Biochemist: Which surface of the target does this nanobody cover?

Structural biologist: One face of a helix and its neighbouring loops, mixing hydrophobic and acidic side chains, on a bacterial polymerase nucleotidyl transferase domain-containing protein. Every structure and binding outcome here is predicted, not measured.

Biochemist: The target sequence is: MLTPEERTSLDLIRAELEALLAPRRPRLILFGSKARNEETPDSDTDVAIIVPGLDRTLRQKIIEIIVRIEVERVTPLSTLILDAEEFERLKRRERRLALDIEREGIPL

The starting nanobody, numbered sequentially rather than by an antibody scheme, is: EVQLVESGGGLVQPGRSLTLSCAASGFTFKMAIFGWYRQAPGKQRELVAAIKYENTLLADSVKGRFTISRDNAKNSIYLQMNSLRPEDTALYYCAAVRSHYYELYWGQGTQVTVSS

Co-folded model of the target and the binder:
Amino acid sequence: MLTPEERTSLDLIRAELEALLAPRRPRLILFGSKARNEETPDSDTDVAIIVPGLDRTLRQKIIEIIVRIEVERVTPLSTLILDAEEFERLKRRERRLALDIEREGIPL
Amino acid sequence: EVQLVESGGGLVQPGRSLTLSCAASGFTFKMAIFGWYRQAPGKQRELVAAIKYENTLLADSVKGRFTISRDNAKNSIYLQMNSLRPEDTALYYCAAVRSHYYELYWGQGTQVTVSS
Repeated sequence: MLTPEERTSLDLIRAELEALLAPRRPRLILFGSKARNEETPDSDTDVAIIVPGLDRTLRQKIIEIIVRIEVERVTPLSTLILDAEEFERLKRRERRLALDIEREGIPL
Repeated sequence: EVQLVESGGGLVQPGRSLTLSCAASGFTFKMAIFGWYRQAPGKQRELVAAIKYENTLLADSVKGRFTISRDNAKNSIYLQMNSLRPEDTALYYCAAVRSHYYELYWGQGTQVTVSS
């Protein structure tokens, strides 16, 4: 389960990513033990960020937004940034990580 | 017993370079997010640079002039400051955010003064 501080940080990240990417829209998806309600005190907060048209320059800008918010709000996250087409390809090839995100992920 | 110890501050002329170091101990170095902050007199402390694993962030005001790096073998974080300007004058702090603990740790700070 997300803490209130983590929810606020993810809301801020989404807002900045939406502004950066417009008119494209990112998908933010909680996955892993916190999505399964199996978290321990040592569990990561795993968030997949699915981005249409992701390239190296855009990835770097997204990373900068995320890291800044993590540090400023003291809310470390475990983020996985994927191109939307690559995510679809991974699902078709039945790669475990992509299937886990699809099957148990909670849209944020 | 988390400790962050900064060094490398000093008085330098505009246009010159300076390297700040931060030695970290008392926690798992690889998993932490590290930052350099600065605070000029009468101003709020501001983030200058951060590093998480291999990913780096630089404030717009220092992009192209500063870089942040890490040496995992020495448990150390560095801020390379090139083309220094008088407005870079500040007390510079190393900071760390530990995974899973939602705690921010600070060093004591090292003074950087850029003056003619």

Each mutant is built on the best nanobody so far, the incumbent. Does I33V with S99N compromise binding?

Structural biologist: Yes, severely, in the prediction. Ile33 in CDR1 rests against target Glu70, Val71 and Pro76, while Ser99 in CDR3 only grazes that proline. The mutant cannot be placed reliably, and this pair alone doesn't show which mutation is responsible.

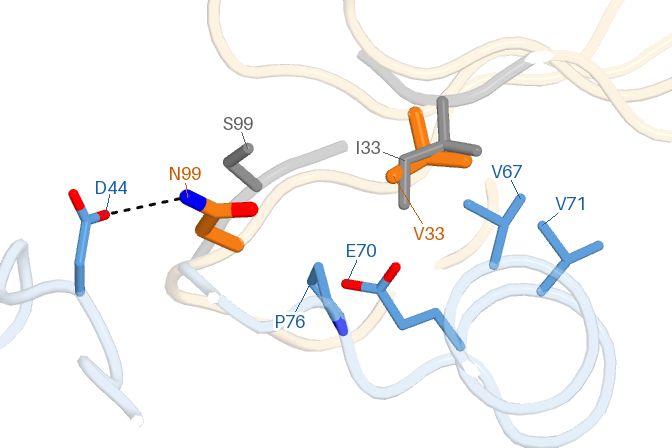
I33V and S99N near target Asp44, Glu70, Val71 and Pro76, with old side chains gray, new ones orange and target residues blue. These views use one predicted model apiece and draw its polar contacts as dashes; the text counts only contacts that most of the models share.

Biochemist: What happens to affinity with L57M?

Structural biologist: Predicted affinity rises sharply, making this the incumbent. Like leucine, Met57 in CDR2 lies against target Glu64, Val67 and Arg68, but framework Leu47 now also reaches target Arg68 and Glu72. The flexible, unbranched methionine may let the binder settle better onto the helix.

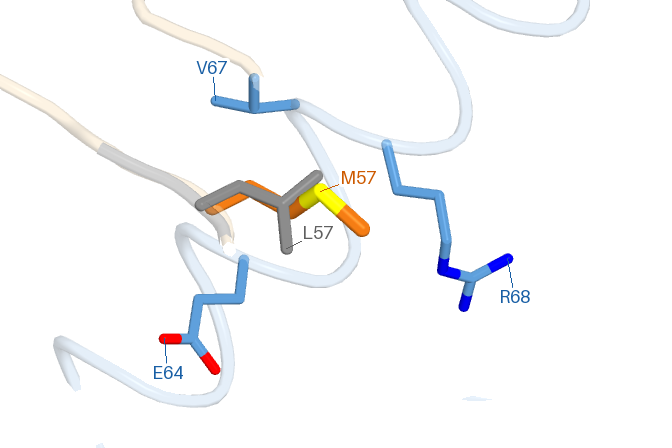
L57M beside target Glu64, Val67 and Arg68.

Biochemist: Is S99N alone an improvement?

Structural biologist: No, it's predicted to be on par, so Ser99 stays. Asparagine trades a glancing contact with target Pro76 for a hydrogen bond to target Asp44. That tolerance suggests I33V caused the earlier loss.

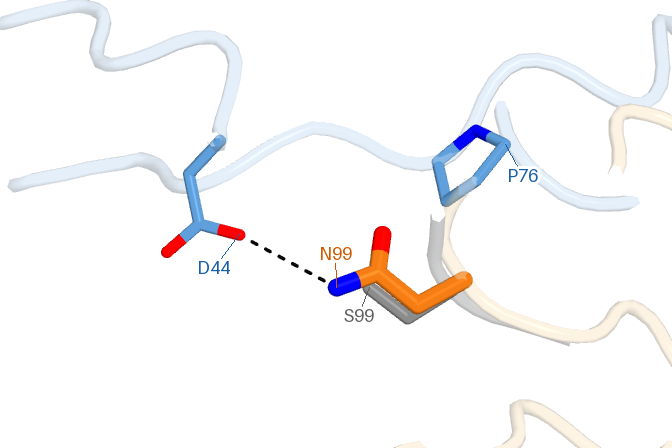
S99N beside target Asp44 and Pro76.

Biochemist: Is the M57R mutant stronger or weaker?

Structural biologist: Much weaker, as modelled, with no dependable bound arrangement. Methionine covers target Val67 and the flanking Glu64 and Arg68. Arginine could pair with the glutamate, but a charge beside the valine and another arginine probably costs more.

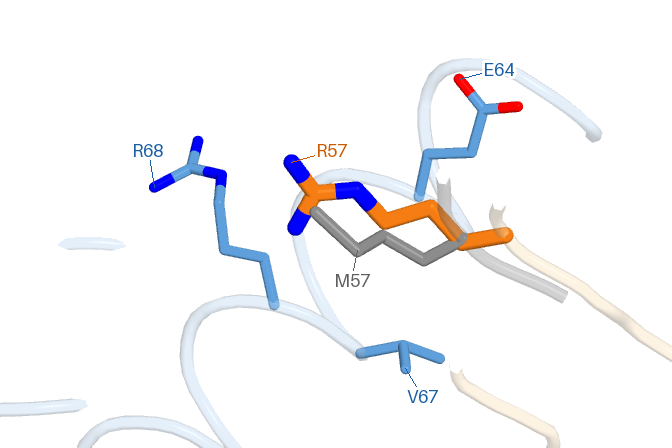
M57R beside target Glu64, Val67 and Arg68.

Biochemist: Does I33Y reduce binding?

Structural biologist: Yes, predicted binding drops steeply. Tyrosine still meets target Glu70 and Val71 and adds a hydrogen bond to the Glu70 backbone, but it loses target Pro76, and binder Leu47 loses target Glu72. The ring seems to fit poorly where isoleucine sits snugly.

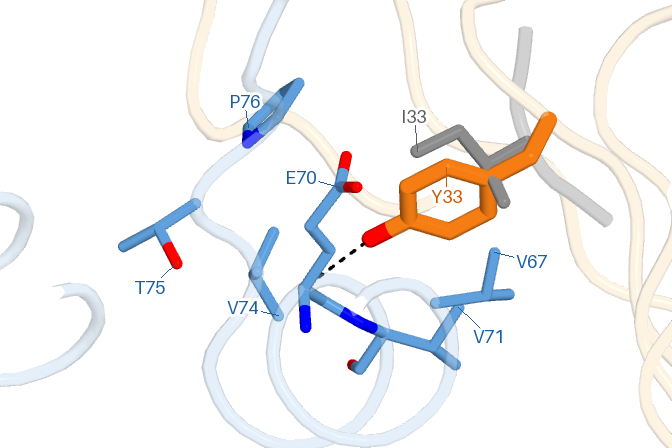
I33Y beside target Glu70, Val71 and Pro76.

Biochemist: Might M57N with H100D bind more poorly?

Structural biologist: Yes, far poorer binding is expected, and no trustworthy complex emerges. Asparagine removes methionine's hydrophobic reach along the helix. Aspartate puts negative charge where CDR3's His100 hydrogen-bonds to target Asp44 and the Asp42 backbone. Either could hurt.

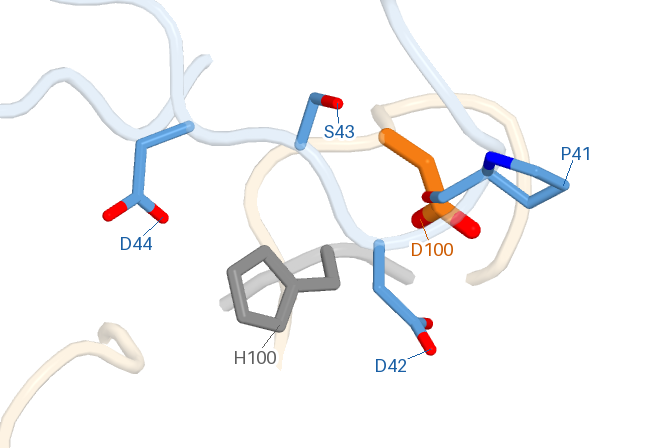
H100D beside target Pro41, Asp42, Ser43 and Asp44.

Biochemist: Does S99K with Y102K compromise binding relative to the incumbent?

Structural biologist: No, it's a predicted improvement, and both join Met57 in the incumbent. Lys99 forms a salt bridge with target Asp44. Lys102 replaces tyrosine's hydrogen bond to target Glu6 with a salt bridge and keeps touching target Pro76, though it sits near target Lys34, a like charge. A more positive CDR3 plausibly suits these acids, but neither lysine can be credited alone.

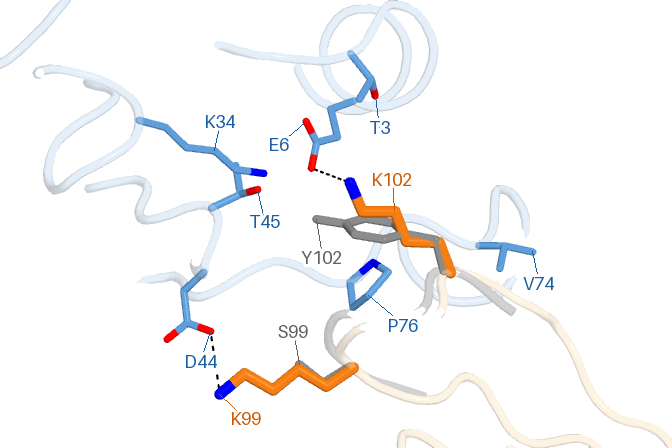
S99K and Y102K near target Glu6, Lys34, Asp44 and Pro76.

Biochemist: What happens to affinity when N55D and L58Y go into CDR2?

Structural biologist: Computed affinity holds steady, and neither is kept. Asp55 touches target Ile63 as asparagine does. Tyr58 brushes target Glu64, where leucine has no consistent contact, while binder Leu47 loses target Glu72.

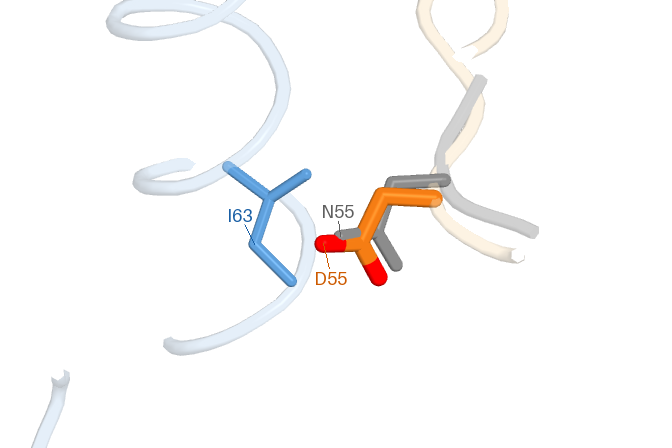
N55D beside target Ile63.

Biochemist: Is K52H with K99N an improvement?

Structural biologist: No, it's modelled as on par, so the incumbent stands. Lys52 in CDR2 lies along target Val67, forms a salt bridge with target Glu70 and hydrogen-bonds to the target's Leu77 backbone. Histidine offers just a hydrogen bond to that glutamate, and Asn99 likewise turns the bridge to target Asp44 into a hydrogen bond. Neutral polar partners apparently suffice.

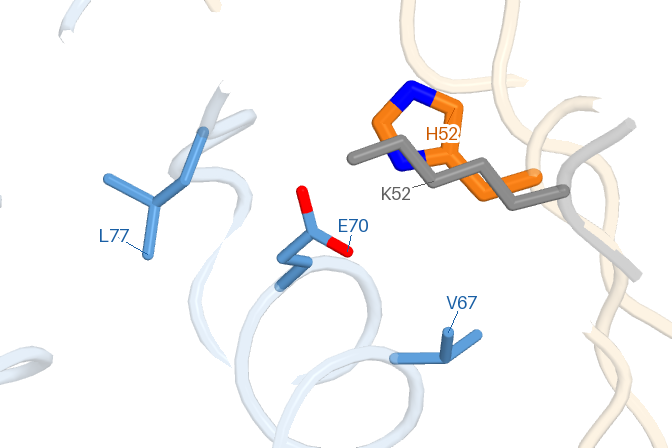
K52H beside target Val67, Glu70 and Leu77.

Biochemist: Stronger or weaker for N55I with H100F?

Structural biologist: Weaker, by prediction. Ile55 preserves the contact with target Ile63. Phe100 still leans on target Asp42 but cannot make histidine's hydrogen bond to its backbone. Both mutations remove polar groups, and either might matter.

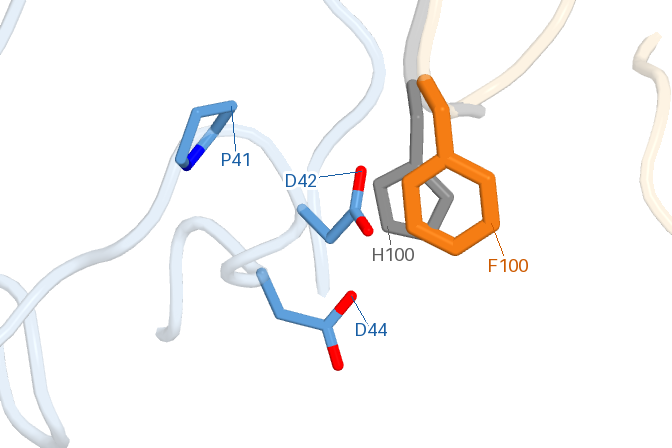
H100F beside target Pro41, Asp42 and Asp44.

Biochemist: Does N55V on its own reduce binding?

Structural biologist: Yes, it's predicted to. Valine meets target Ile63 just as asparagine does, so the contacts don't explain it. Perhaps this loop accommodates a beta-branched residue poorly, which would apply to isoleucine too.

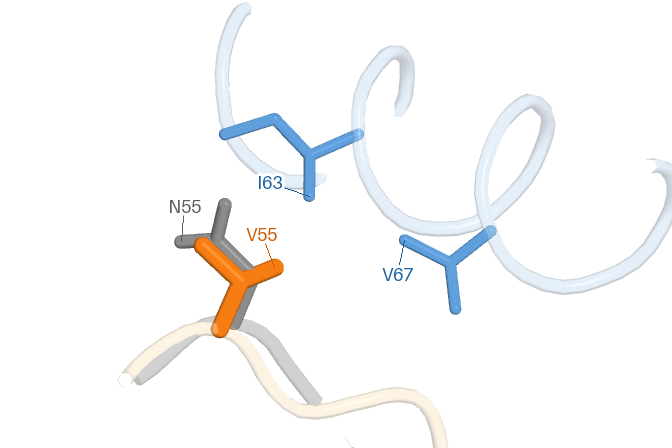
N55V beside target Ile63 and Val67.

Biochemist: Might the K99V mutant bind more poorly?

Structural biologist: No, similar binding is expected, and Lys99 stays. Valine gives up the salt bridge to target Asp44 and nestles against target Pro76, while binder His100 loses its hydrogen bond to the target's Asp42 backbone. Hydrophobic contact may offset those losses.

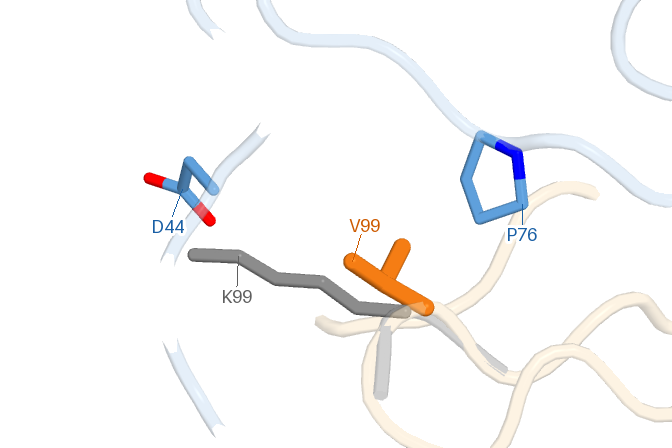
K99V beside target Asp44 and Pro76.

Biochemist: Does A50R with K52D compromise binding?

Structural biologist: Yes, heavily, according to the prediction, which finds no convincing placement. Ala50 in CDR2 skims target Val67 and Val71, probably leaving little room for arginine. Asp52 would face target Glu70 with a like charge in place of a salt bridge. Their effects can't be separated.

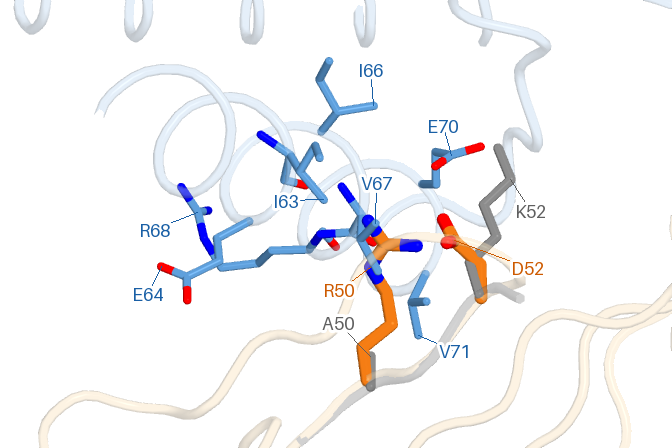
A50R and K52D laid onto the incumbent's pose, near target Val67, Glu70 and Val71.

Biochemist: What does K102N do to affinity?

Structural biologist: Predicted affinity holds steady, and the incumbent is unchanged. Asparagine only grazes target Val74 and Pro76. It loses both the attraction to target Glu6 and the repulsion from target Lys34, which may roughly cancel.

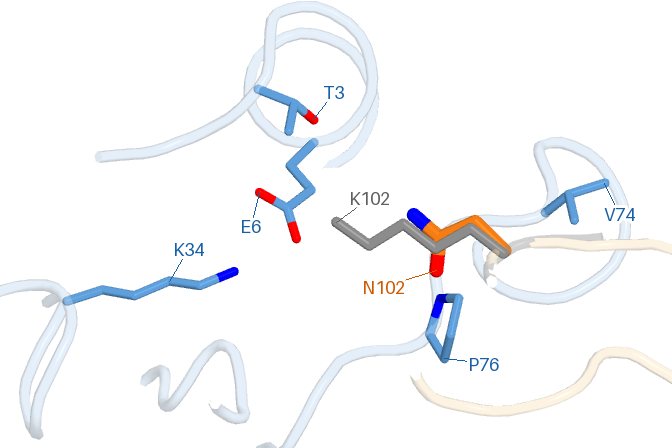
K102N near target Glu6, Lys34, Val74 and Pro76.

Biochemist: Is I33T with E103R an improvement?

Structural biologist: No, it's a predicted step backward. Thr33 retains target Val71 but loses Glu70 and Pro76, while CDR3 position 103 hardly reaches target Val74 with either side chain. Lost packing at 33 is the likelier cause, though it isn't isolated.

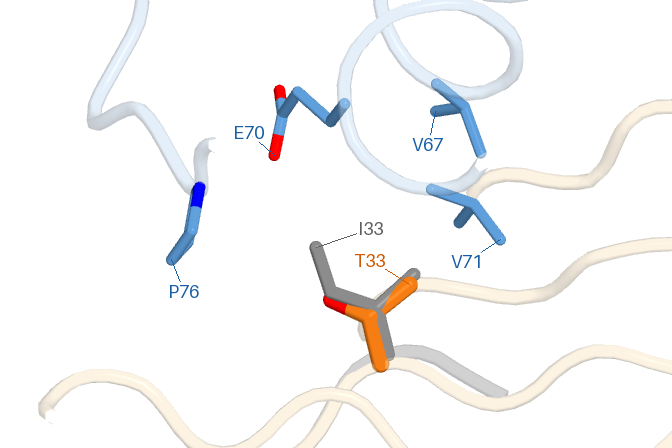
I33T beside target Glu70, Val71 and Pro76.

Biochemist: Which word fits K52L with H100Y, stronger or weaker?

Structural biologist: Weaker, by a wide predicted margin, and the mutant's position on the target is uncertain. Leucine cannot reproduce lysine's polar bonds to target Glu70 and Leu77, and tyrosine is bulkier than the histidine beside target Asp42. Both could contribute.

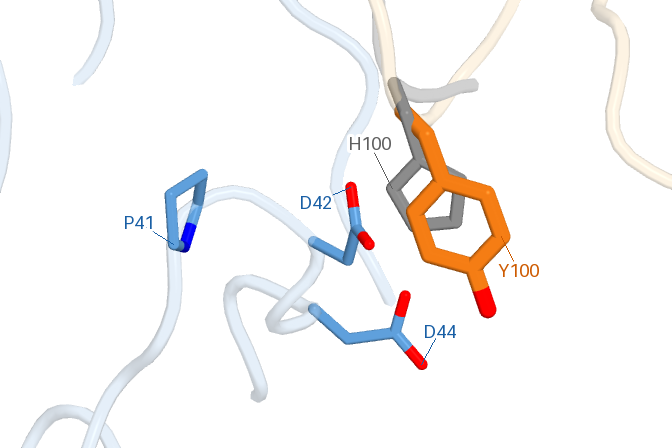
H100Y beside target Pro41, Asp42 and Asp44.

Biochemist: Does N55D with L104K reduce binding?

Structural biologist: No, predicted binding increases, and this becomes the incumbent. Asp55 still touches target Ile63. Lys104 in CDR3 keeps leucine's contact with target Val74 and adds hydrogen bonds to the backbone of target Val71 and Glu72, at the helix end, where free carbonyls should welcome a positive charge.

The rest of CDR3 adjusts. Lys99 gains a hydrogen bond to the target's Asp42 backbone, His100 moves its own from there to target Pro41, and Lys102 leaves target Glu6 and Lys34.

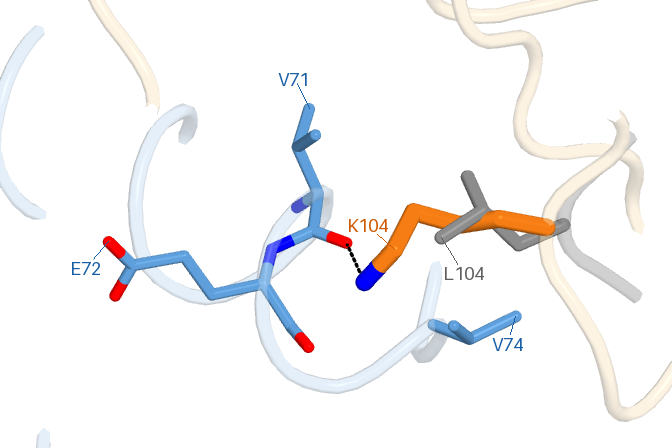
L104K beside target Val71, Glu72 and Val74.

Biochemist: Might D55N with Y101R bind more poorly?

Structural biologist: No, binding is expected to be similar, so neither is adopted. Binder position 55 keeps target Ile63, and position 101 only brushes target Val74 either way. Asparagine and aspartate again look interchangeable at 55, which points to L104K for the preceding gain, although it never appears alone.

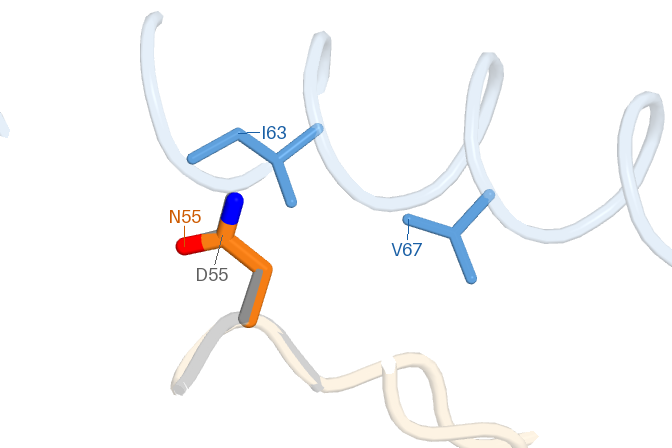
D55N beside target Ile63 and Val67.

Biochemist: Which design comes out best overall?

Structural biologist: The one carrying N55D, L57M, S99K, Y102K and L104K. It has a confidently modelled interface and is predicted to bind far better than the start.

Its sequence is: EVQLVESGGGLVQPGRSLTLSCAASGFTFKMAIFGWYRQAPGKQRELVAAIKYEDTMLADSVKGRFTISRDNAKNSIYLQMNSLRPEDTALYYCAAVRKHYKEKYWGQGTQVTVSS

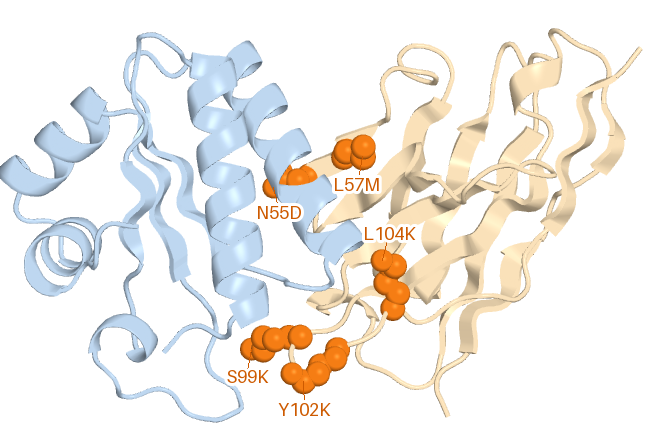
The final complex, with the target pale blue, the binder pale orange and side chains that differ from the start as orange spheres.

Biochemist: So what does this target want from a binder?

Structural biologist: The predictions favor closely fitted hydrophobic cover over target Val67, Val71 and Pro76. That means isoleucine at binder position 33 and methionine at 57, supported by the binder's Tyr37, Leu47 and Val97.

Around that core they favor hydrogen-bond donors, often positive ones: lysine or perhaps histidine at 52 for target Glu70, histidine at 100 for the target's Asp42 loop, and probably lysine at 104 for the helix end. Lysines at 99 and 102 help as a pair, yet each can be replaced with little predicted change. Position 55 does best with asparagine or aspartate.

They argue against smaller or aromatic residues at 33, arginine at 57 and beta-branched hydrophobics at 55. More tentatively, since the evidence comes from paired mutations, they disfavor bulk at 50, acidic or nonpolar residues at 52, asparagine at 57, and an acid or a larger ring at 100.